How does a protein grip a surface made largely of loops, where small hydrophobic side chains sit among polar groups and exposed backbone? Covering the greasy parts can pay, but any polar group stripped of water needs a new partner. That was the problem posed by this site on glutaredoxin from Finegoldia.

The target sequence: MFEINVYTTNDDPLYDKTIKCIKDVLGEEDFNTYVRVLNIAKNEVSKEFLLENKINCVPVVRCNNYLVVGYDPEKIEKYINKGFDEYMQSKK

The starting binder, a nanobody: QVQLQESGGGLVQAGGSLRLSCAASGSIVSISMMTWYRQAPGKQREWVATMFPDEQLVYASSVEGRFTLSRDNAKNTVYLQMNSLKPEDTAVYYCNLFSILGSYWGQGTQVTVSS

Computed backbone of the complex, before any changes:
């Protein structure tokens, strides 16, 4: 199942900017279909994922094996496009 | 245990400049998310700017172009250079160090901008 994960926490100051950036890349329909928001204050598994990957901050955008740590809109666009292309090719 | 100490606040006339410092007691600034917030009397705390561990910088639109973040990893300190100050910048400025293992706050430094 193809999924784009946004790791965040309570009162993440860059959350809104990150969500806007992802929506600008995907559009509303694909955002609603594929994007899942994971709050590490409420989801221990999500926090453990970040710890295992030695990631100390939020937000983090995960698409396939690509990770964007922090707020980097150029990498967000690049990796979402790469991951979505890989997904569409795998469906064929 | 991490302790944060803000300094550099004070009284300044509109159009002036101040540099705030946030010094941490441990060598964790380079691997942490460092954020400045401010709170004016009777208002909710407002996000000002964030530095990520890889030195990405993000600013609130109200301060972009006037405020600049930097850091000195050897001194374990983050700086907020505030130029072209306005009376609406008057607030207590707080620095926050966030990692997914813990979050730390300083006690704040007062910035007062007179017209």
């Amino acid at each position: 199942m193809f999924e784009i994960n946004v790791y965040t926490t309570n009162d993440d100051p860059l959350y809104d900017k990150t969500i806007k950036c992802i929506k600008d890349v995907l559009g509303e329909e694909d955002f609603n279909t594929y994007v899942r928001v994971l709050n590490i204050a409420k989801n221990e598994v999500s926090k453990e994922f970040l710890l295992e990957n030695k990631i100390n901050c939020v937000p983090v955008v995960r698409c396939n094996n690509y990770l964007v740590v922090g707020y980097d809109p150029e990498k967000i666009e690049k990796y979402i496009n790469k991951g979505f292309d890989e997904y569409m090719q795998s469906k064929k | 245990q991490v302790q944060l100490q803000e300094s550099g606040g004070g009284l300044v006339q509109a159009g002036g400049s101040l540099r705030l410092s946030c010094a941490a007691s441990g060598s964790i600034v380079s691997i942490s998310m460092m954020t400045w917030y401010r709170q004016a009397p009777g208002k909710q705390r407002e996000w000002v700017a964030t530095m990520f561990p890889d030195e990405q910088l993000v600013y609130a639109s109200s301060v972009e172009g006037r405020f600049t973040l930097s850091r000195d990893n050897a001194k374990n300190t983050v700086y907020l250079q505030m130029n072209s100050l306005k009376p609406e910048d008057t607030a207590v400025y707080y620095c926050n160090l966030f990692s997914i293992l813990g979050s730390y706050w300083g006690q704040g430094t007062q910035v007062t901008v007179s017209s």

All structures and binding outcomes here were computed, and none was checked by experiment. Residues are numbered sequentially along each chain, not by an antibody scheme. Each trial made one substitution in the incumbent, the best design up to that point, either in a binding loop (CDR1, CDR2 or CDR3) or at its base.

## Trial 1: F52L

We begin in the binder's CDR2, where Phe52 lay against the target's Leu14, Cys57, Pro59, Gly70 and Tyr71. Replacing it with leucine was predicted to weaken binding, and the starting design stayed. Leucine reached only Leu14 and Gly70, suggesting that a hydrophobic side chain also needed the ring's breadth to cover this patch.

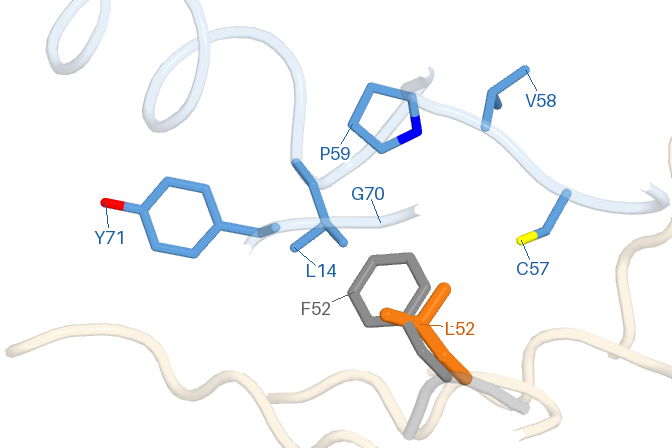
F52L, with the old side chain in gray, the new in orange, and target residues including Leu14, Pro59 and Tyr71 in blue. In every panel, a dashed line is a polar contact in that particular model; the text goes by what most predictions agree on, which may be fewer bonds.

## Trial 2: D54N

Nearby in CDR2, Asp54 had no stable contact with the target. D54N removed its charge and left predicted binding essentially unchanged. Asparagine found no lasting partner either, which probably explains the indifference. Aspartate was retained.

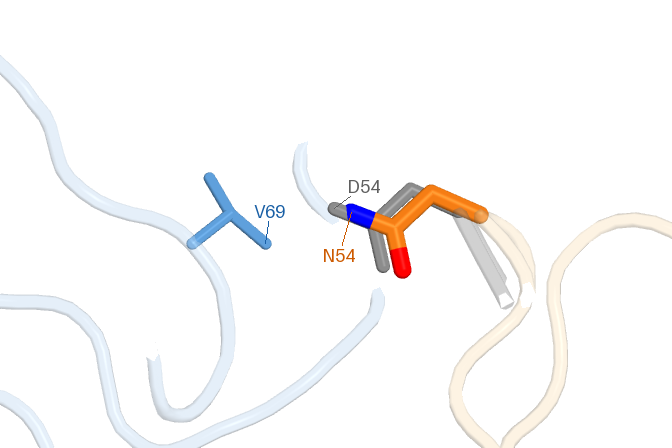
D54N, shown with the target's Val69.

## Trial 3: I100W

In CDR3, Ile100 nestled against the target's Ile40, Leu50, Leu51, Asn56 and Cys57, and shared a backbone-to-backbone hydrogen bond with Asn56. Tryptophan here was predicted to weaken binding greatly and was discarded. The complex could no longer be modelled with confidence, so crowding by the large indole ring is only a plausible guess.

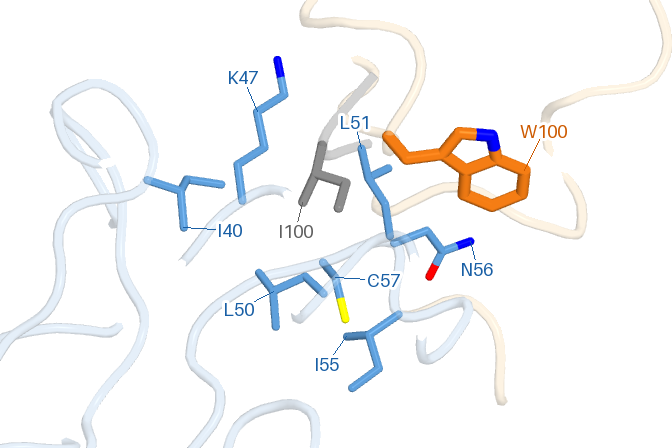
I100W amid target residues including Ile40, Leu50, Leu51 and Asn56.

## Trial 4: F52Y

F52Y added a hydroxyl to the binder ring that spanned the target's Leu14, Cys57, Pro59, Gly70 and Tyr71. Predicted binding held about level, so phenylalanine stayed. Tyrosine hydrogen-bonded to the backbone of the target's Val58 but gave up Pro59 and Tyr71. The new bond and the lost packing may have roughly cancelled.

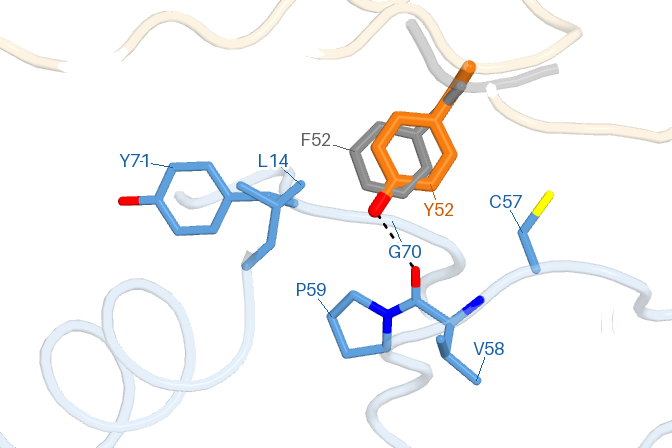
F52Y with target residues including Leu14, Val58, Pro59 and Tyr71.

## Trial 5: L101Y

Leu101 in CDR3 touched just the target's Leu51. A tyrosine in its place was predicted to weaken binding and was not kept. It still met Leu51, and the backbone of the binder's Ile31 even gained a hydrogen bond to the target's Asn56. These contacts do not explain the loss.

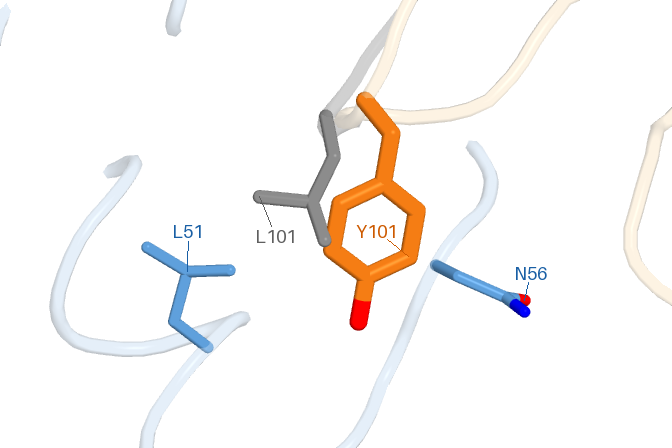
L101Y with the target's Leu51 and Asn56.

## Trial 6: Q56R

The binder's Gln56, in CDR2, rested against the target's Tyr71 and hydrogen-bonded to its backbone. Arginine at this position was predicted to strengthen binding, and Q56R entered the incumbent.

Arg56 bonded to the backbones of both Val69 and Tyr71 on the target and lay against Gly70, although the binder's Phe52 slipped off the target's Pro59. Arginine is longer than glutamine and offers more hydrogen-bond donors, which likely let it bridge backbone carbonyls along this stretch.

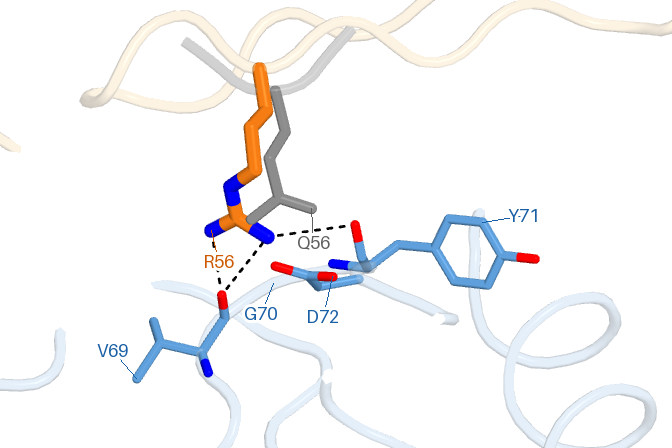
Q56R with the target's Val69, Gly70, Tyr71 and Asp72.

## Trial 7: S32N

Ser32 in CDR1 had no consistent partner on the target. Exchanging it for asparagine made no appreciable difference to predicted binding, and serine remained.

Asn32 leaned on the target's Asn56, while the binder's Ile31 let go of it. The binder's Met33 picked up target Pro13 and Val58, and its Phe52 regained Pro59, but its Arg56 lost the bond to Val69 and the contact with Gly70. It looked like an even trade.

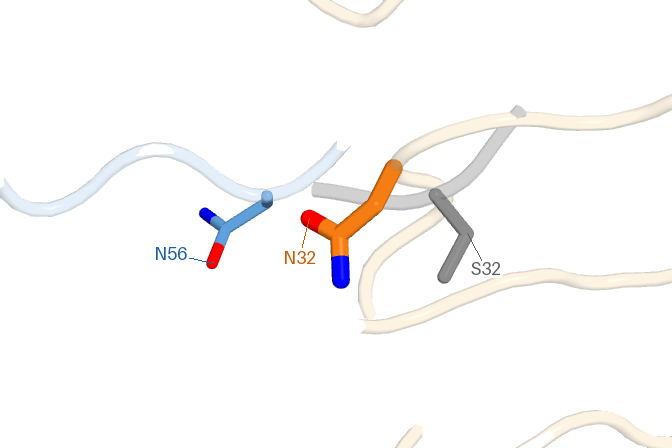
S32N with the target's Asn56.

## Trial 8: I31T

Next door, the incumbent's Ile31 sat against the target's Asn56. I31T put in threonine, similarly branched but smaller and polar. The prediction was for stronger binding, and this substitution was carried forward alongside Q56R.

Thr31 hydrogen-bonded to Asn56 through its backbone rather than its hydroxyl. The binder's Met33 gained target Pro13 and Val58, and its Phe52 recovered Pro59. Some contacts went: binder Arg56 left target Gly70, binder Val58 left target Lys17, and Ile100 lost its bond to the backbone of target Asn56. A smaller residue may have let CDR1 settle more comfortably, though no single contact can take the credit.

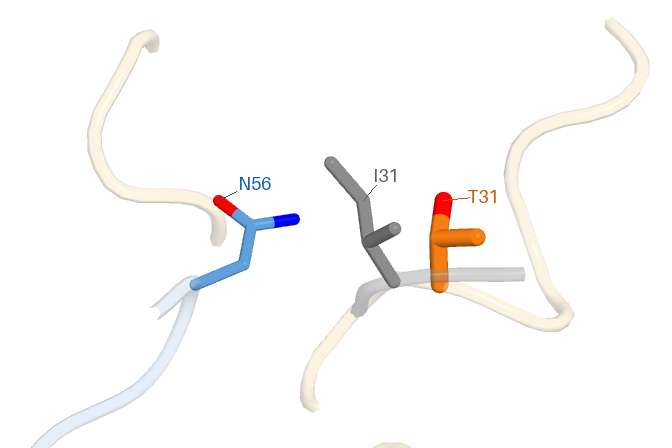
I31T with the target's Asn56.

## Trial 9: M33S

Met33 in CDR1 now stretched across the target's Pro13, Cys57 and Val58. Shortening it to serine weakened predicted binding, so methionine stayed. Serine only grazed Cys57, apparently too short and polar to cover this hydrophobic patch. The binder's Ile100 regained target Cys57 and its backbone-to-backbone bond with Asn56, but that did not make up the difference.

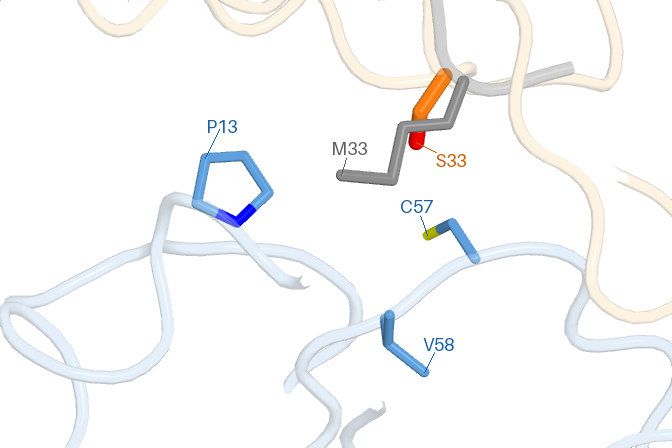
M33S with the target's Pro13, Cys57 and Val58.

## Trial 10: S32N beside Thr31

S32N came up again, now in an incumbent that carried Thr31 and whose Ser32 lightly brushed the target's Asn56. This time it was predicted to weaken binding, and it was dropped. Asn32 did form a hydrogen bond to Asn56, so the contacts offer no clear cause. The lesson is that a substitution's effect can depend on its neighbor.

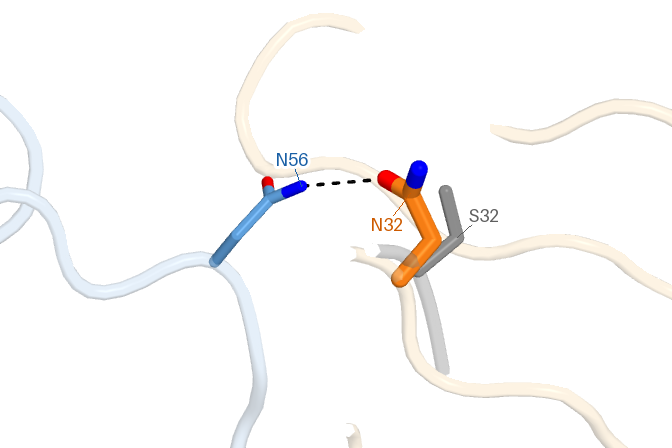
S32N in the Thr31 design, with the target's Asn56.

## Trial 11: I100Q

By now the binder's Ile100 lay among the target's Ile40, Lys47, Leu50, Leu51 and Asn56, with a hydrogen bond from its backbone to Asn56. With glutamine there, predicted binding weakened sharply, and the incumbent stood.

Gln100 held on to only Leu51 and Asn56, and the binder's Leu101 lost Leu51. A polar amide was probably a poor match for this hydrophobic pocket. A new salt bridge from binder Arg56 to target Asp72 did not rescue the design.

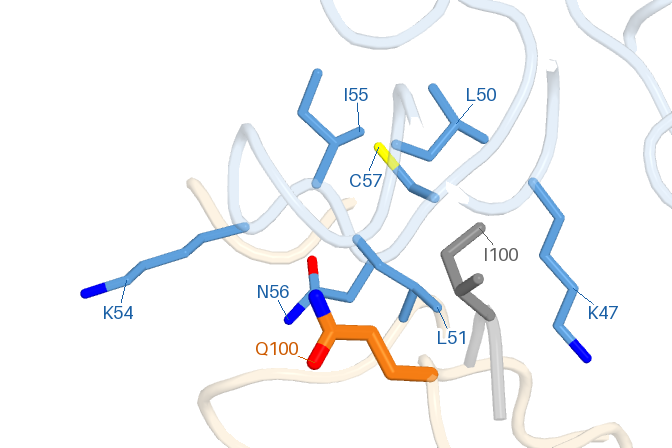
I100Q with target residues including Lys47, Leu50, Leu51 and Asn56.

## Trial 12: F52D

F52D put a short, charged side chain where the binder's Phe52 covered the target's Leu14, Cys57, Pro59, Gly70 and Tyr71. Binding was predicted to weaken severely, and the substitution was rejected.

Aspartate merely skimmed target Val69, Gly70 and Tyr71. The binder's Met33 lost Pro13 and Val58 on the target, while Arg56 gave up its bond to Tyr71, pairing with target Asp72 but also nearing the like-charged Lys75. Losing the ring seems to have unsettled the neighbors as well as uncovering the patch.

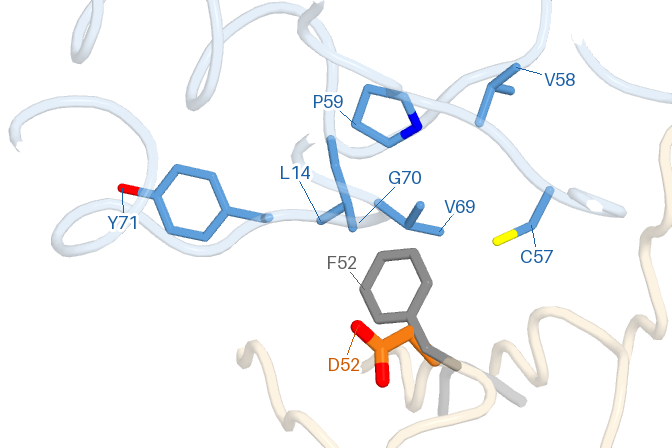
F52D with target residues including Leu14, Val69, Gly70 and Tyr71.

## Trial 13: F98H

Phe98 in CDR3 pressed on the target's Thr9, Cys57 and Val58. Histidine, a smaller and more polar ring, was predicted to weaken binding by a wide margin and was not adopted. It made only glancing contact with target Thr9, Asp11 and Asn56. Aromatic character alone was apparently insufficient without a nonpolar face to cover Cys57 and Val58.

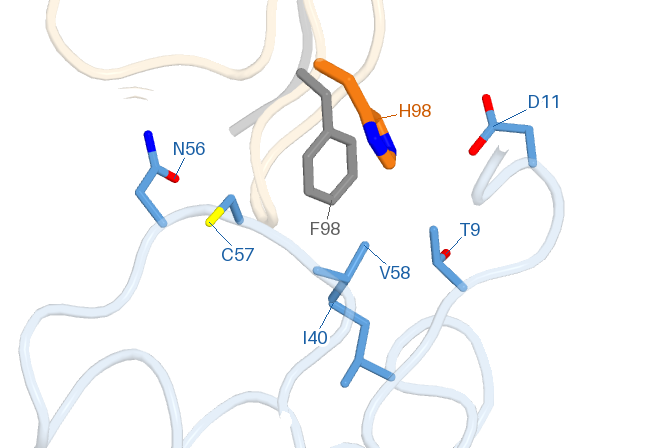
F98H with target residues including Thr9, Asp11, Cys57 and Val58.

## Trial 14: F52V

Back in CDR2, valine replaced the Phe52 ring that reached from the target's Leu14 and Cys57 to Pro59, Gly70 and Tyr71. Much weaker binding was predicted, so phenylalanine remained. Valine scarcely reached even Leu14. As with leucine earlier, the likely shortfall was size and shape, since both are amply hydrophobic.

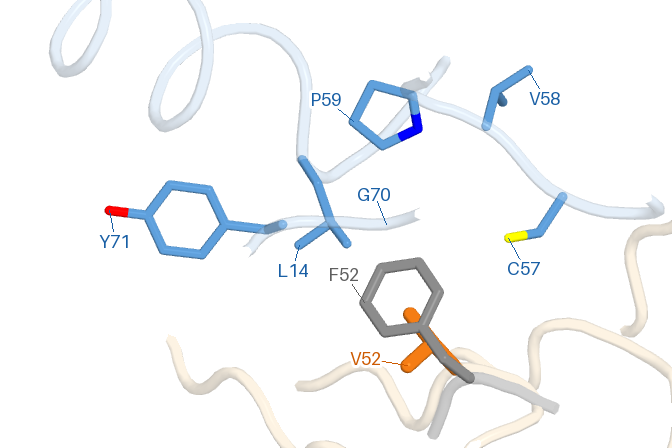
F52V with target residues including Leu14, Cys57, Pro59 and Tyr71.

## Trial 15: T50W

At the base of CDR2, Thr50 touched the target's Leu14. T50W was predicted to weaken binding drastically and was set aside. No reliable binding arrangement emerged, leaving no new contacts to read. The binder's Trp47, Phe52 and Val58 already gathered around Leu14, so there may have been no room for another large ring.

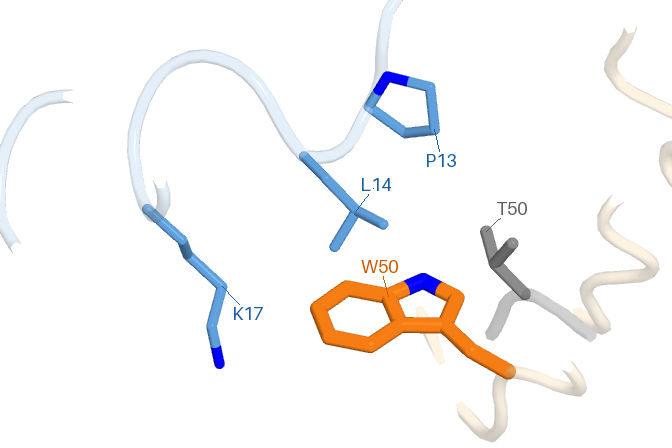
T50W with the target's Pro13, Leu14 and Lys17.

## Trial 16: F98W

F98W enlarged the CDR3 ring that rested on the target's Thr9, Cys57 and Val58. Binding was predicted to stay about the same, and the incumbent kept phenylalanine. Tryptophan preserved those contacts and added target Ile40 and Asn56. However, the binder's Ile100 lost those very partners, and its Leu101 lost Leu51. The bigger ring seems to have taken over surface that a neighbor already covered.

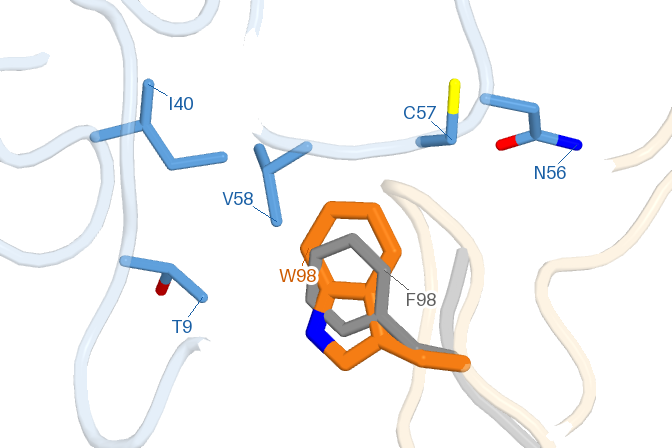
F98W with the target's Thr9, Ile40, Asn56, Cys57 and Val58.

## Trial 17: P53I

Pro53 in CDR2 sat against the target's Cys57. Changing it to isoleucine greatly weakened predicted binding, and proline was kept. Ile53 made only faint contact with target Asn56, and the binder's Met33 lost target Val58. Proline restricts the backbone, so it may have shaped the loop while also presenting a compact surface to Cys57.

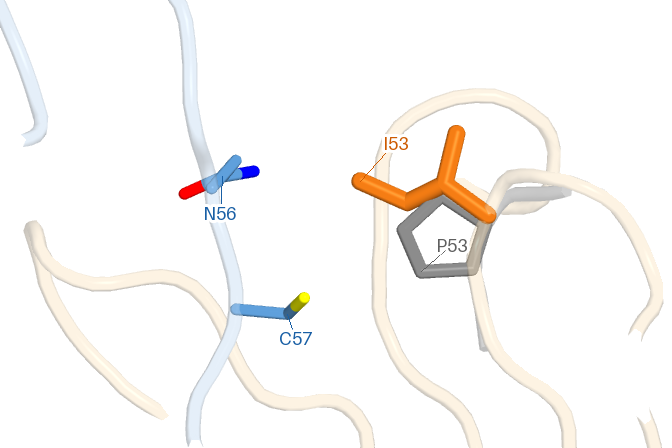
P53I with the target's Asn56 and Cys57.

## Trial 18: I100F

I100F placed a flat ring where the binder's Ile100 met the target's Ile40, Lys47, Leu50, Leu51 and Asn56. It was predicted to weaken binding markedly, by a large margin, and isoleucine stayed.

Phe100 kept all those partners, added target Ile55 and hydrogen-bonded through its backbone to Lys47. Meanwhile, binder Phe98 lost target Cys57, and binder Leu101 lost target Leu51. The ring may have fitted only by displacing its neighbors, a reminder to look beyond the substituted residue.

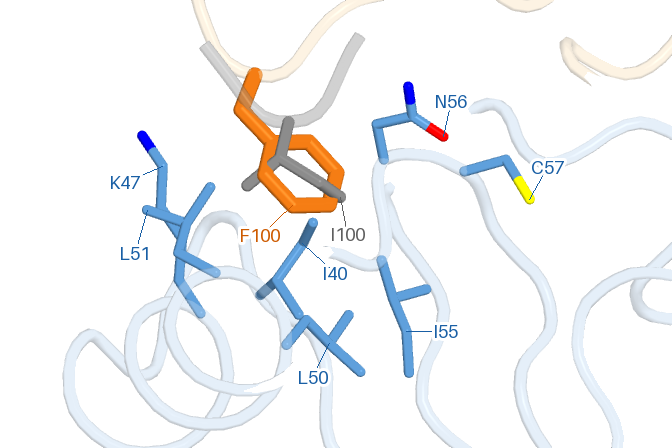
I100F with target residues including Ile40, Lys47, Leu51 and Ile55.

## Trial 19: P53H

P53H exchanged the CDR2 proline on the target's Cys57 for histidine. The predicted effect was weaker binding, and the incumbent was unchanged. His53 found no lasting contact, and the binder's Phe52 lost target Pro59. As with isoleucine, losing proline's compact shape and backbone restraint was a plausible cause.

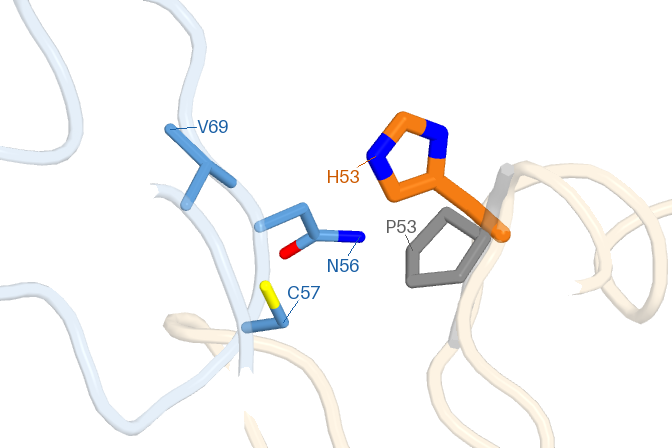
P53H with the target's Asn56, Cys57 and Val69.

## The resulting design

The best design overall carried I31T+Q56R: QVQLQESGGGLVQAGGSLRLSCAASGSIVSTSMMTWYRQAPGKQREWVATMFPDERLVYASSVEGRFTLSRDNAKNTVYLQMNSLKPEDTAVYYCNLFSILGSYWGQGTQVTVSS

It was predicted to bind far more strongly than the starting nanobody, and its interface was modelled with confidence.

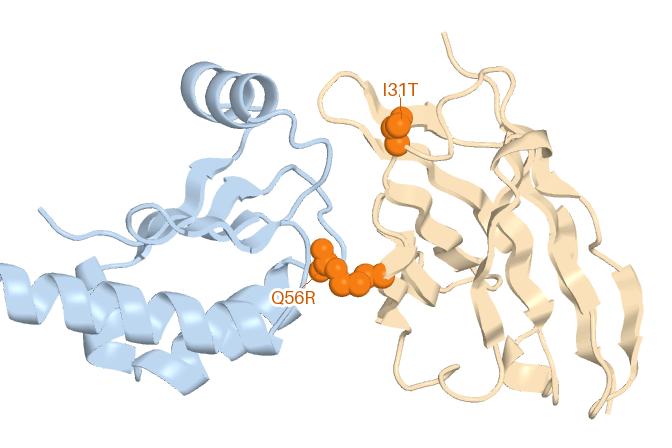
The whole final complex, with the target in pale blue, the binder in pale orange and the I31T+Q56R side chains as orange spheres.

## What this target wanted

The predictions favored a closely fitted hydrophobic center. Binder position 52 did best with a broad ring, phenylalanine or tyrosine, over the target's Leu14, Cys57 and Gly70. Position 98 suited phenylalanine or tryptophan against target Thr9, Cys57 and Val58. At position 100, nothing tried came close to isoleucine beside target Ile40, Leu50 and Leu51. The binder's Met33, Thr50, Pro53 and Leu101 each outperformed their replacements, while its framework Trp47 and Val58 made contact but went untested.

Around that center, the predictions favored arginine at binder position 56, reaching the backbone of target Val69 and Tyr71, and threonine at position 31, beside target Asn56. They disfavored smaller or more polar replacements that uncovered the patches under binder positions 33, 52 and 98, glutamine or a bulky ring at 100, tryptophan at 50, and asparagine at 32 next to Thr31. An extra hydrogen bond or salt bridge was no guarantee of stronger predicted binding, especially when central packing was lost.